# A nanobody interface on a PemK-like, MazF-like toxin

The surface covered by this nanobody was a patch of loops and neighbouring strands, with aromatic, aliphatic and charged side chains close together. It belonged to a PemK-like, MazF-like toxin of a type II toxin-antitoxin system from Agreia. All structures and outcomes were computed, and none was confirmed by experiment.

Target sequence: MTRLFSAFGTREPERSDSSRSRTVAPSPGRSGSEATIEVAVGALGRRRLAFEPRVDGKPDPGEVVWTWVPYEENDGRGKDRPVLIVARDSSRSVLALQLTSKPHDRDAQHFVFVGPGPWDSQVRPSWVRLDRVFRVFESGMRREASSVSRTQFAAVSSALKGLRS

Starting nanobody: QVQLVESGGGMVQPGGSLRLSCAASGFTFSDYIMSWVRRAPGKGPEWVSTIIPGSGYIYYADSVKGRFTISRDNAKNTLYLQMNSLKPEDTALYYCARYAGKDQRGDPRVHWGQGTQVTVSS

Computed backbone of the complex, before any changes:
Amino acid sequence: MTRLFSAFGTREPERSDSSRSRTVAPSPGRSGSEATIEVAVGALGRRRLAFEPRVDGKPDPGEVVWTWVPYEENDGRGKDRPVLIVARDSSRSVLALQLTSKPHDRDAQHFVFVGPGPWDSQVRPSWVRLDRVFRVFESGMRREASSVSRTQFAAVSSALKGLRS
Amino acid sequence: QVQLVESGGGMVQPGGSLRLSCAASGFTFSDYIMSWVRRAPGKGPEWVSTIIPGSGYIYYADSVKGRFTISRDNAKNTLYLQMNSLKPEDTALYYCARYAGKDQRGDPRVHWGQGTQVTVSS
Repeated sequence: MTRLFSAFGTREPERSDSSRSRTVAPSPGRSGSEATIEVAVGALGRRRLAFEPRVDGKPDPGEVVWTWVPYEENDGRGKDRPVLIVARDSSRSVLALQLTSKPHDRDAQHFVFVGPGPWDSQVRPSWVRLDRVFRVFESGMRREASSVSRTQFAAVSSALKGLRS
Repeated sequence: QVQLVESGGGMVQPGGSLRLSCAASGFTFSDYIMSWVRRAPGKGPEWVSTIIPGSGYIYYADSVKGRFTISRDNAKNTLYLQMNSLKPEDTALYYCARYAGKDQRGDPRVHWGQGTQVTVSS
């Protein structure tokens, strides 16, 4: 009677792991002139953060995409992570916040719960981390038609306003 | 070896209550984030609730807030879900899930139980 739940959140159940076989797609945004970089939280400025998901080819605020996210140590290490787009930055880049399944109790004010979503096939609870902002180029992201809800985006936007100095 | 065994499901009328249990073994239960996830007929998995080790922060899906209560008893290695004011929409197979541990590094696999059926019908 035991069920194997590795197929949760996927459209097509995997038969033998052939979709995750010997090769792992490189994390986009890891290197080059359009790599993901951490920017100052002030880069958000006084922008109006608006929930604007569209059915088009452009990454919009509210969308969750995957990119290389450098670790805080900034030592060349990092990880492929989902990030929430919160604003446009330029014609080719966005400002985004990372998602995590491991919030820190000491810094609860820096995390907003957004629950699990399509970005995690294992249905893990997720939080948006507010104290690190990333510039992500369109060439440096992988898009999988994932977004937060309007209500979740509003919670993030409200919490960011509460943290601004 | 990790085992999660759910129990306490059954048939109940709308407005009724049930208490689900998940008996855990094969790991240090008190170190892990634990969740309830349900799968209704014809739908994909739906997250229900999560409890964090240590601090004990608790999160609920909007659809169950105010009606469901997650808790854990670390001495008995058991996770609970008290379900009140049940609705037909709550009909699903309910799973206990073990996620990340408090001090665990890396990306451990999520472990699932077999599930326990809850049916809300008049």

Residues are numbered sequentially along each chain, not by an antibody scheme. Each trial was compared with the parent sequence, meaning the best design up to that point.

## The CDR loops on the toxin surface

Trial 1 combined T50W/V110Y. Binder T50, in CDR2, had rested on target P125, while V110, in CDR3, had touched target Q122 and R124. The variant ranked far worse. No reliable pose emerged, and although crowding was plausible, neither mutation could be blamed individually.

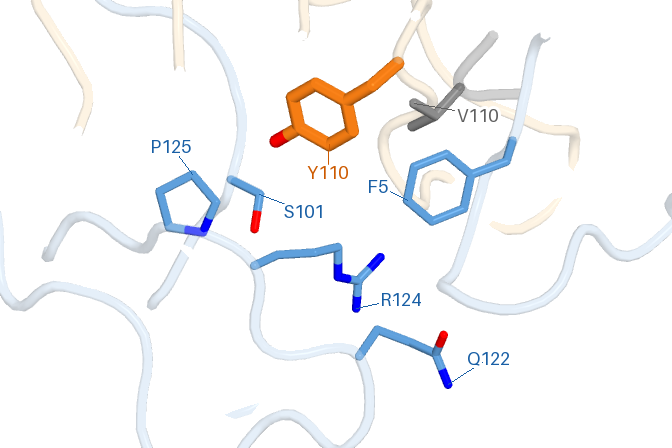
V110Y near target Q122, R124 and P125, with the old side chain gray, the new one orange and target residues blue. In every panel, a dashed line is a polar contact in that particular model; the text counts only contacts that most of the models share.

Trial 2 made P108V at a CDR3 proline with no consistent target contact. Computed binding went up, and the mutation was carried forward. The V108 backbone hydrogen-bonded to target R124, probably because replacing proline frees the backbone and supplies an amide hydrogen. Binder R105 also gained packing against target Y71.

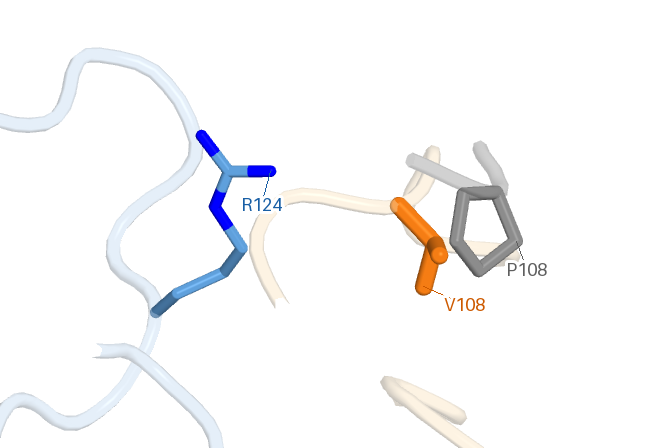
P108V beside target R124, with the old binder laid onto the new pose.

Trial 3 paired Y59L/R105I. Binder Y59 had lain against target F113 and W127; binder R105 had touched target Y71 and formed a salt bridge with E73, near the like-charged R77. The pair underperformed in silico. In a different pose, L59 met target Q152 and I105 met target R106 and A108, and the two effects could not be separated.

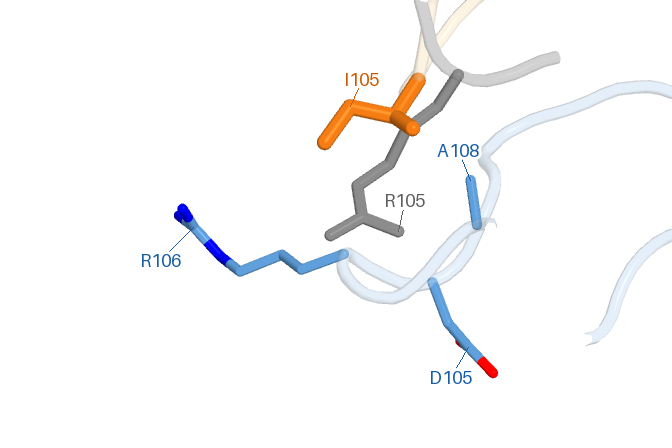
R105I near target D105, R106 and A108, with the old binder laid onto the new pose.

In trial 4, I33L/I52L replaced a CDR1 residue touching target K102 and a CDR2 residue touching target P103 and W127. The ranking hardly moved, and the parent sequence stayed. L33 now met target W127, while L52 kept both partners, suggesting tolerance for similar hydrophobic shapes.

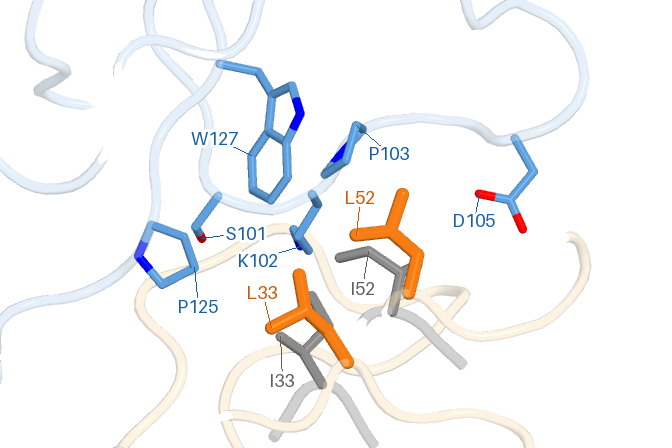
I33L/I52L among target K102, P103 and W127.

Trial 5 tested R105W, replacing the arginine beside target Y71, E73 and R77. It came out behind in the prediction. The pose shifted and the tryptophan only grazed target K102, apparently giving up a salt bridge for little packing.

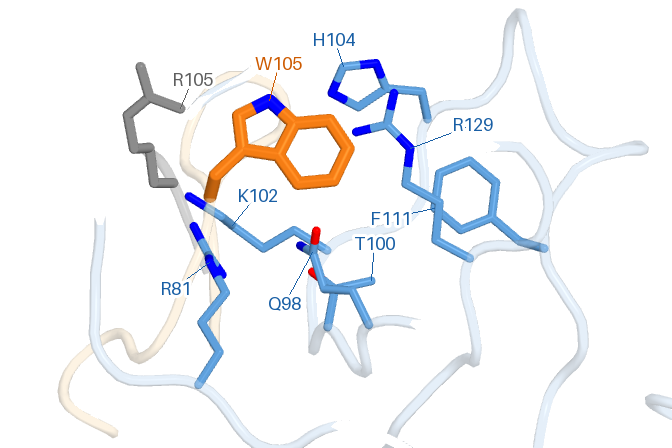
R105W with target R81, T100 and K102.

Trial 6 introduced T50Y at the threonine resting on target P125. Computed binding fell steeply, and the binder could not be placed with confidence. Together with trial 1, this suggested too little room for an aromatic ring.

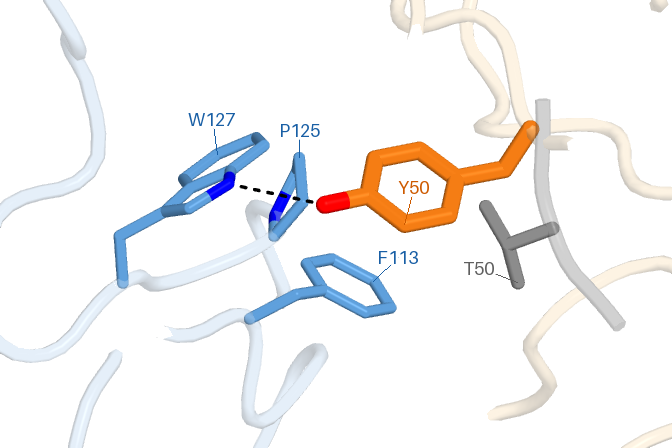
T50Y near target F113, P125 and W127.

## CDR3 and the edge of CDR1

Trial 7 joined G101E/R105W. The backbone of binder G101 had hydrogen-bonded to target K102, and R105 had contacted target Y71 and E73. The pair ranked far better, and both mutations entered the parent sequence.

E101 kept the backbone bond, while in a shifted pose W105 settled against target W66, P82, L99, T100, S101, W119 and R124. This largely hydrophobic pocket seemed well suited to an indole ring. Since R105W alone had ranked worse, its benefit depended on G101E. Replacing a flexible glycine may have favored a loop shape that delivered the ring, though G101E was never tested alone.

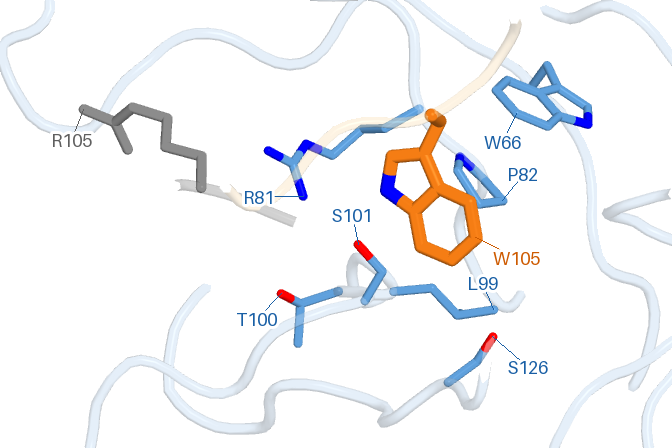
R105W among target W66, P82, L99 and T100, with the old binder laid onto the new pose.

Trial 8 made D103I/Q104L. Binder D103 had formed a salt bridge with target R81 and hydrogen bonds to target K79, T100 and S101; the Q104 backbone had also bonded to target S101. The mutations were predicted to impair binding severely. No dependable pose remained, perhaps because hydrocarbon side chains suited this polar patch poorly.

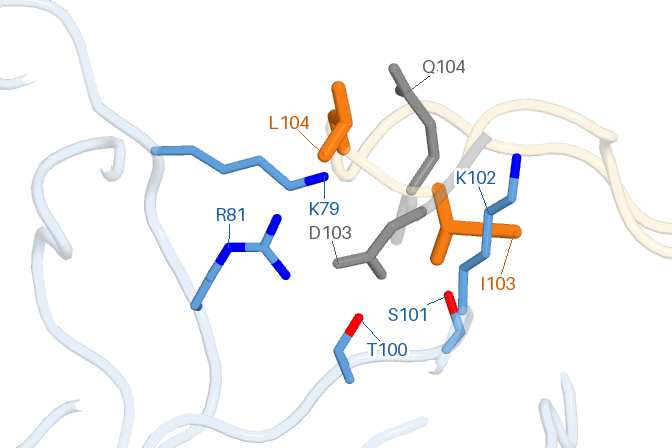
D103I/Q104L near target K79, R81, T100 and S101.

In trial 9, W105T replaced the ring lying against target W66, L99, W119 and their neighbours. The variant came out far behind in the prediction. The pose moved and T105 merely brushed target K102, presumably being too small to fill the pocket.

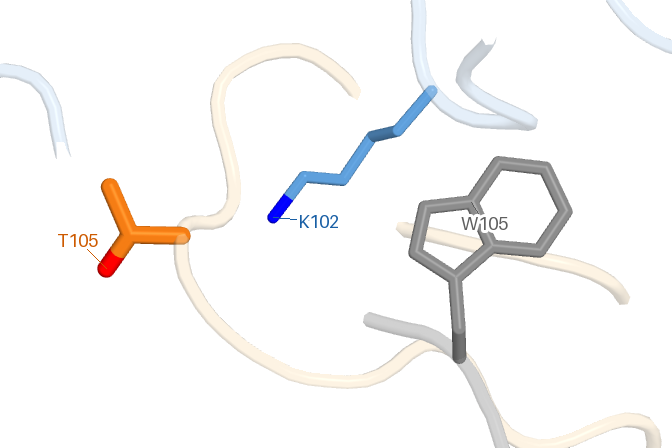
W105T beside target K102, with the old binder laid onto the new pose.

Trial 10 placed S35N in CDR1, where serine had lightly touched target P125. It ranked worse. Asparagine touched that proline just as lightly, but the pose shifted and binder Q104 and V108 lost backbone bonds to target S101 and R124, respectively. The extra bulk may have disturbed CDR3 indirectly.

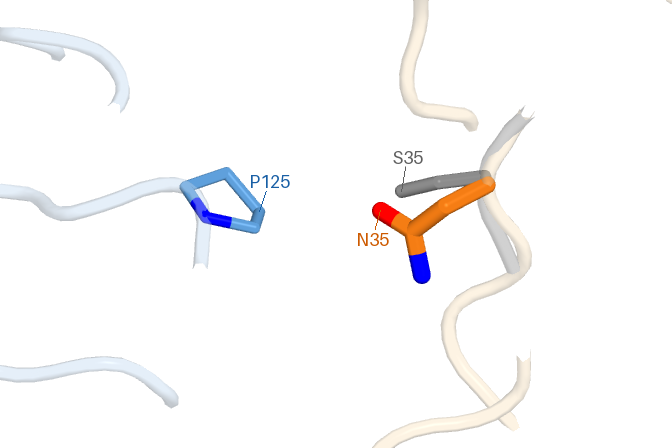
S35N beside target P125.

Trial 11 tested W105N, exchanging the indole near target W66 and W119 for an amide. Computed binding went down sharply. N105 barely reached target K79, and in the shifted pose binder D103 lost its salt bridge to target R81. As with threonine, a small polar group seemed unable to anchor the loop.

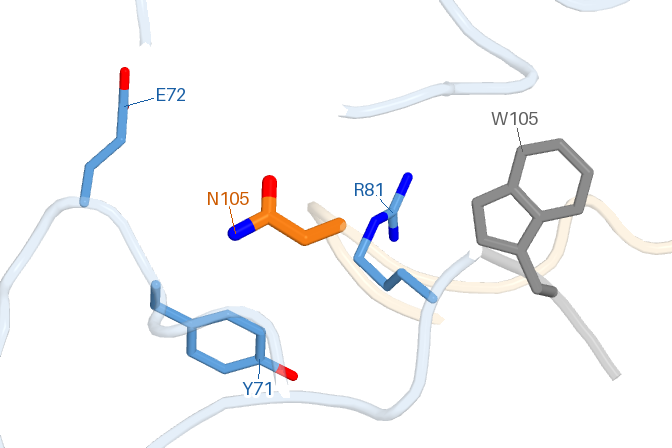
W105N near target Y71, E72 and R81, with the old binder laid onto the new pose.

## The outer part of CDR2

Trial 12, Y57F, removed the hydroxyl from a ring that lay against target A108. Predicted binding was essentially unchanged, and the mutation was not kept. F57 made the same contact, so the hydroxyl probably contributed little.

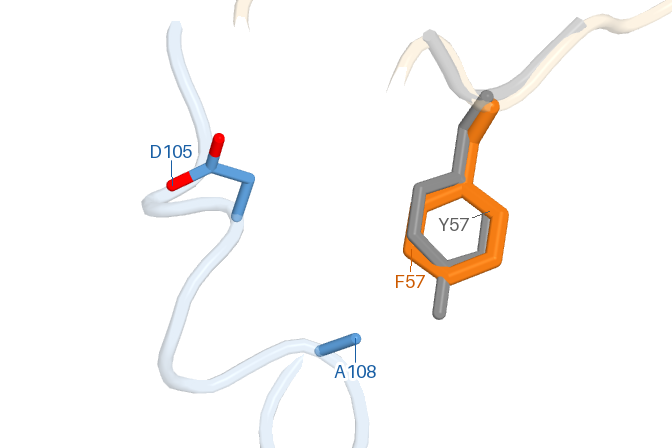
Y57F near target D105 and A108.

Trial 13, Y57K, replaced that same ring on target A108 with a flexible, positive side chain. It outperformed the parent sequence in silico and was carried forward. K57 made only marginal contact with target D105, while a shifted pose brought binder I33 and I52 onto target P103 and binder R39 onto target F5. Attraction to the aspartate may have helped, but no salt bridge was modelled.

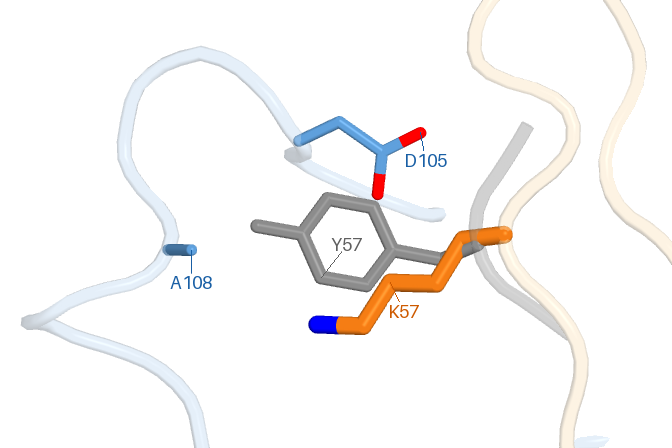
Y57K near target D105 and A108.

## CDR3 and CDR2 around target residues 122 to 127

Trial 14 made Y99A in CDR3. The tyrosine had covered target V123, R124 and P125 and hydrogen-bonded to the target backbone at Q122 and V123. The variant ranked far worse. The pose shifted and alanine made no lasting contact, most likely because a methyl group could replace neither ring nor hydroxyl.

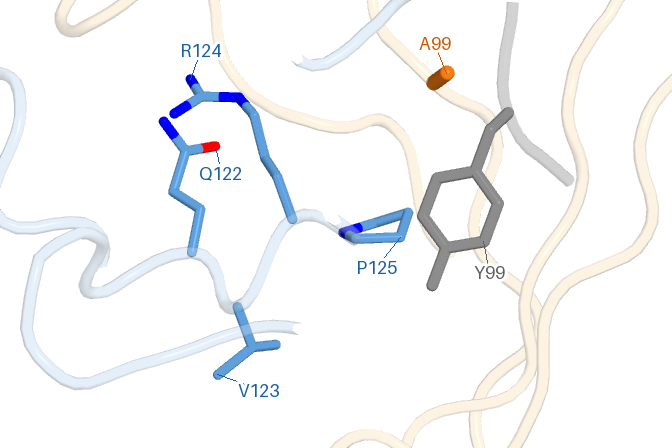
Y99A alongside target Q122, V123, R124 and P125.

In trial 15, T50S removed a methyl group from the residue packed against target P125. This was predicted to impair binding. Serine scarcely reached the proline, and several framework contacts disappeared as the pose moved. With both smaller and larger replacements ranking lower, threonine appeared to match the available space.

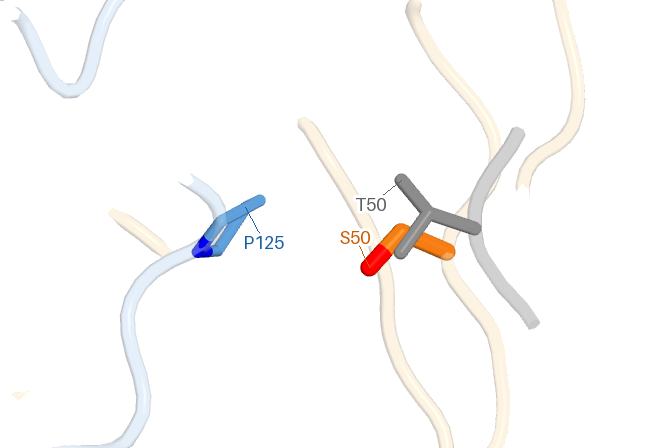
T50S beside target P125.

Trial 16 tested D103I alone. In this parent sequence, the aspartate had formed salt bridges with target K79 and R81 and hydrogen bonds with target T100 and S101. The variant underperformed by a wide margin in silico. The pose shifted and I103 only packed against target S101. Loss of the carboxylate was the likely cause, and may also have explained trial 8.

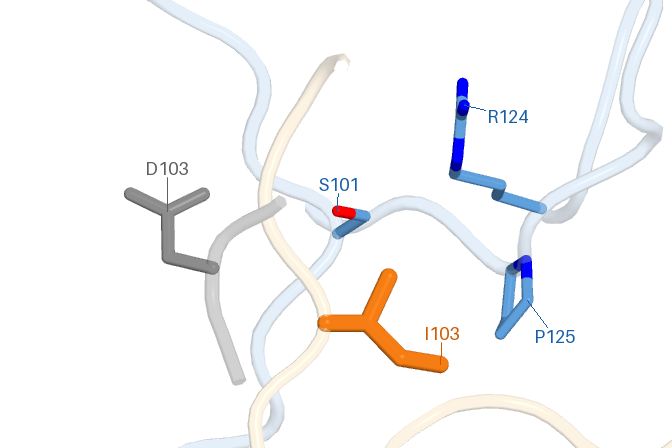
D103I near target S101, R124 and P125, with the old binder laid onto the new pose.

Trial 17 introduced Y59H, where tyrosine had packed against target F113 and W127 and hydrogen-bonded to the latter. Computed binding went down. Histidine retained only target F113, suggesting that its smaller ring could not span both aromatic partners.

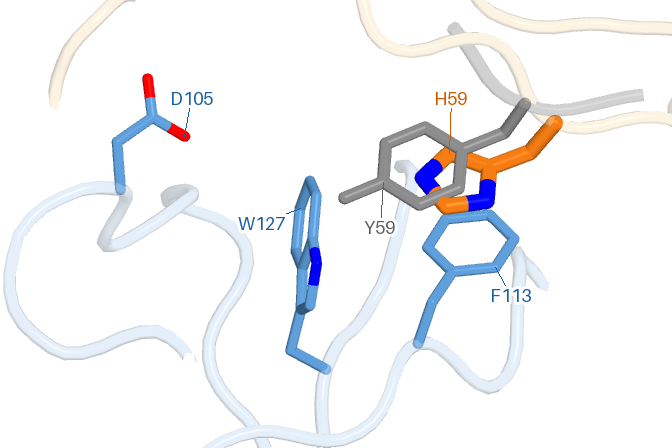
Y59H near target D105, F113 and W127.

Trial 18, Y59A, replaced the same tyrosine on target F113 and W127 with alanine. It finished far behind the parent sequence in the prediction. A59 still touched target F113, but the pose shifted. Its larger penalty compared with histidine implied that the ring itself mattered.

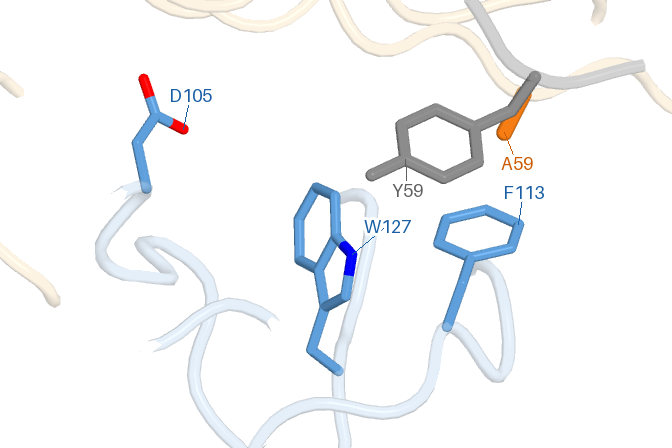
Y59A near target D105, F113 and W127.

## The interface as a whole

The best design came from trial 13 and carried Y57K/G101E/R105W/P108V. It ranked far better than the start, with a confidently predicted interface.

Final nanobody: QVQLVESGGGMVQPGGSLRLSCAASGFTFSDYIMSWVRRAPGKGPEWVSTIIPGSGKIYYADSVKGRFTISRDNAKNTLYLQMNSLKPEDTALYYCARYAEKDQWGDVRVHWGQGTQVTVSS

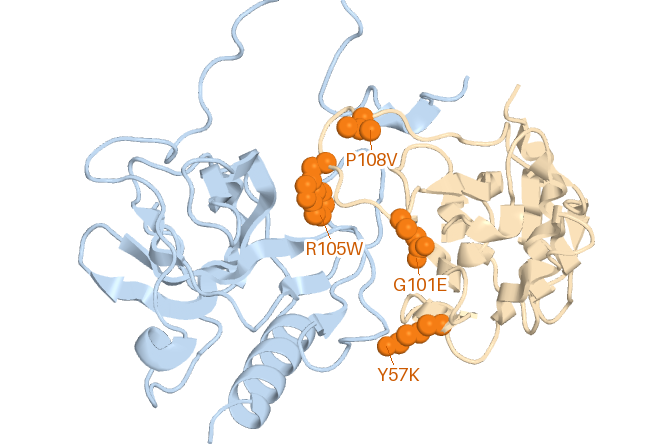
The final complex, with the target pale blue, the binder pale orange and side chains that differ from the start as orange spheres.

The predictions favored a CDR3 with three anchors: tryptophan at 105, accompanied by E101, in the pocket lined by target W66, P82, L99 and W119; aspartate at 103 against target K79 and R81; and tyrosine at 99 along target Q122 to P125. Valine was preferred to proline at binder position 108, where the backbone bonded to target R124.

In CDR2, they favored tyrosine at 59 across target F113 and W127, a compact threonine at 50 against target P125, and lysine over an aromatic ring at 57. Leucines were tolerated together at binder positions 33 and 52. The binder changes to avoid, as modelled, were small polar residues at 105, a hydrophobic replacement at 103, shorter side chains at 59 or 99, asparagine at 35, and either an aromatic ring or serine at 50.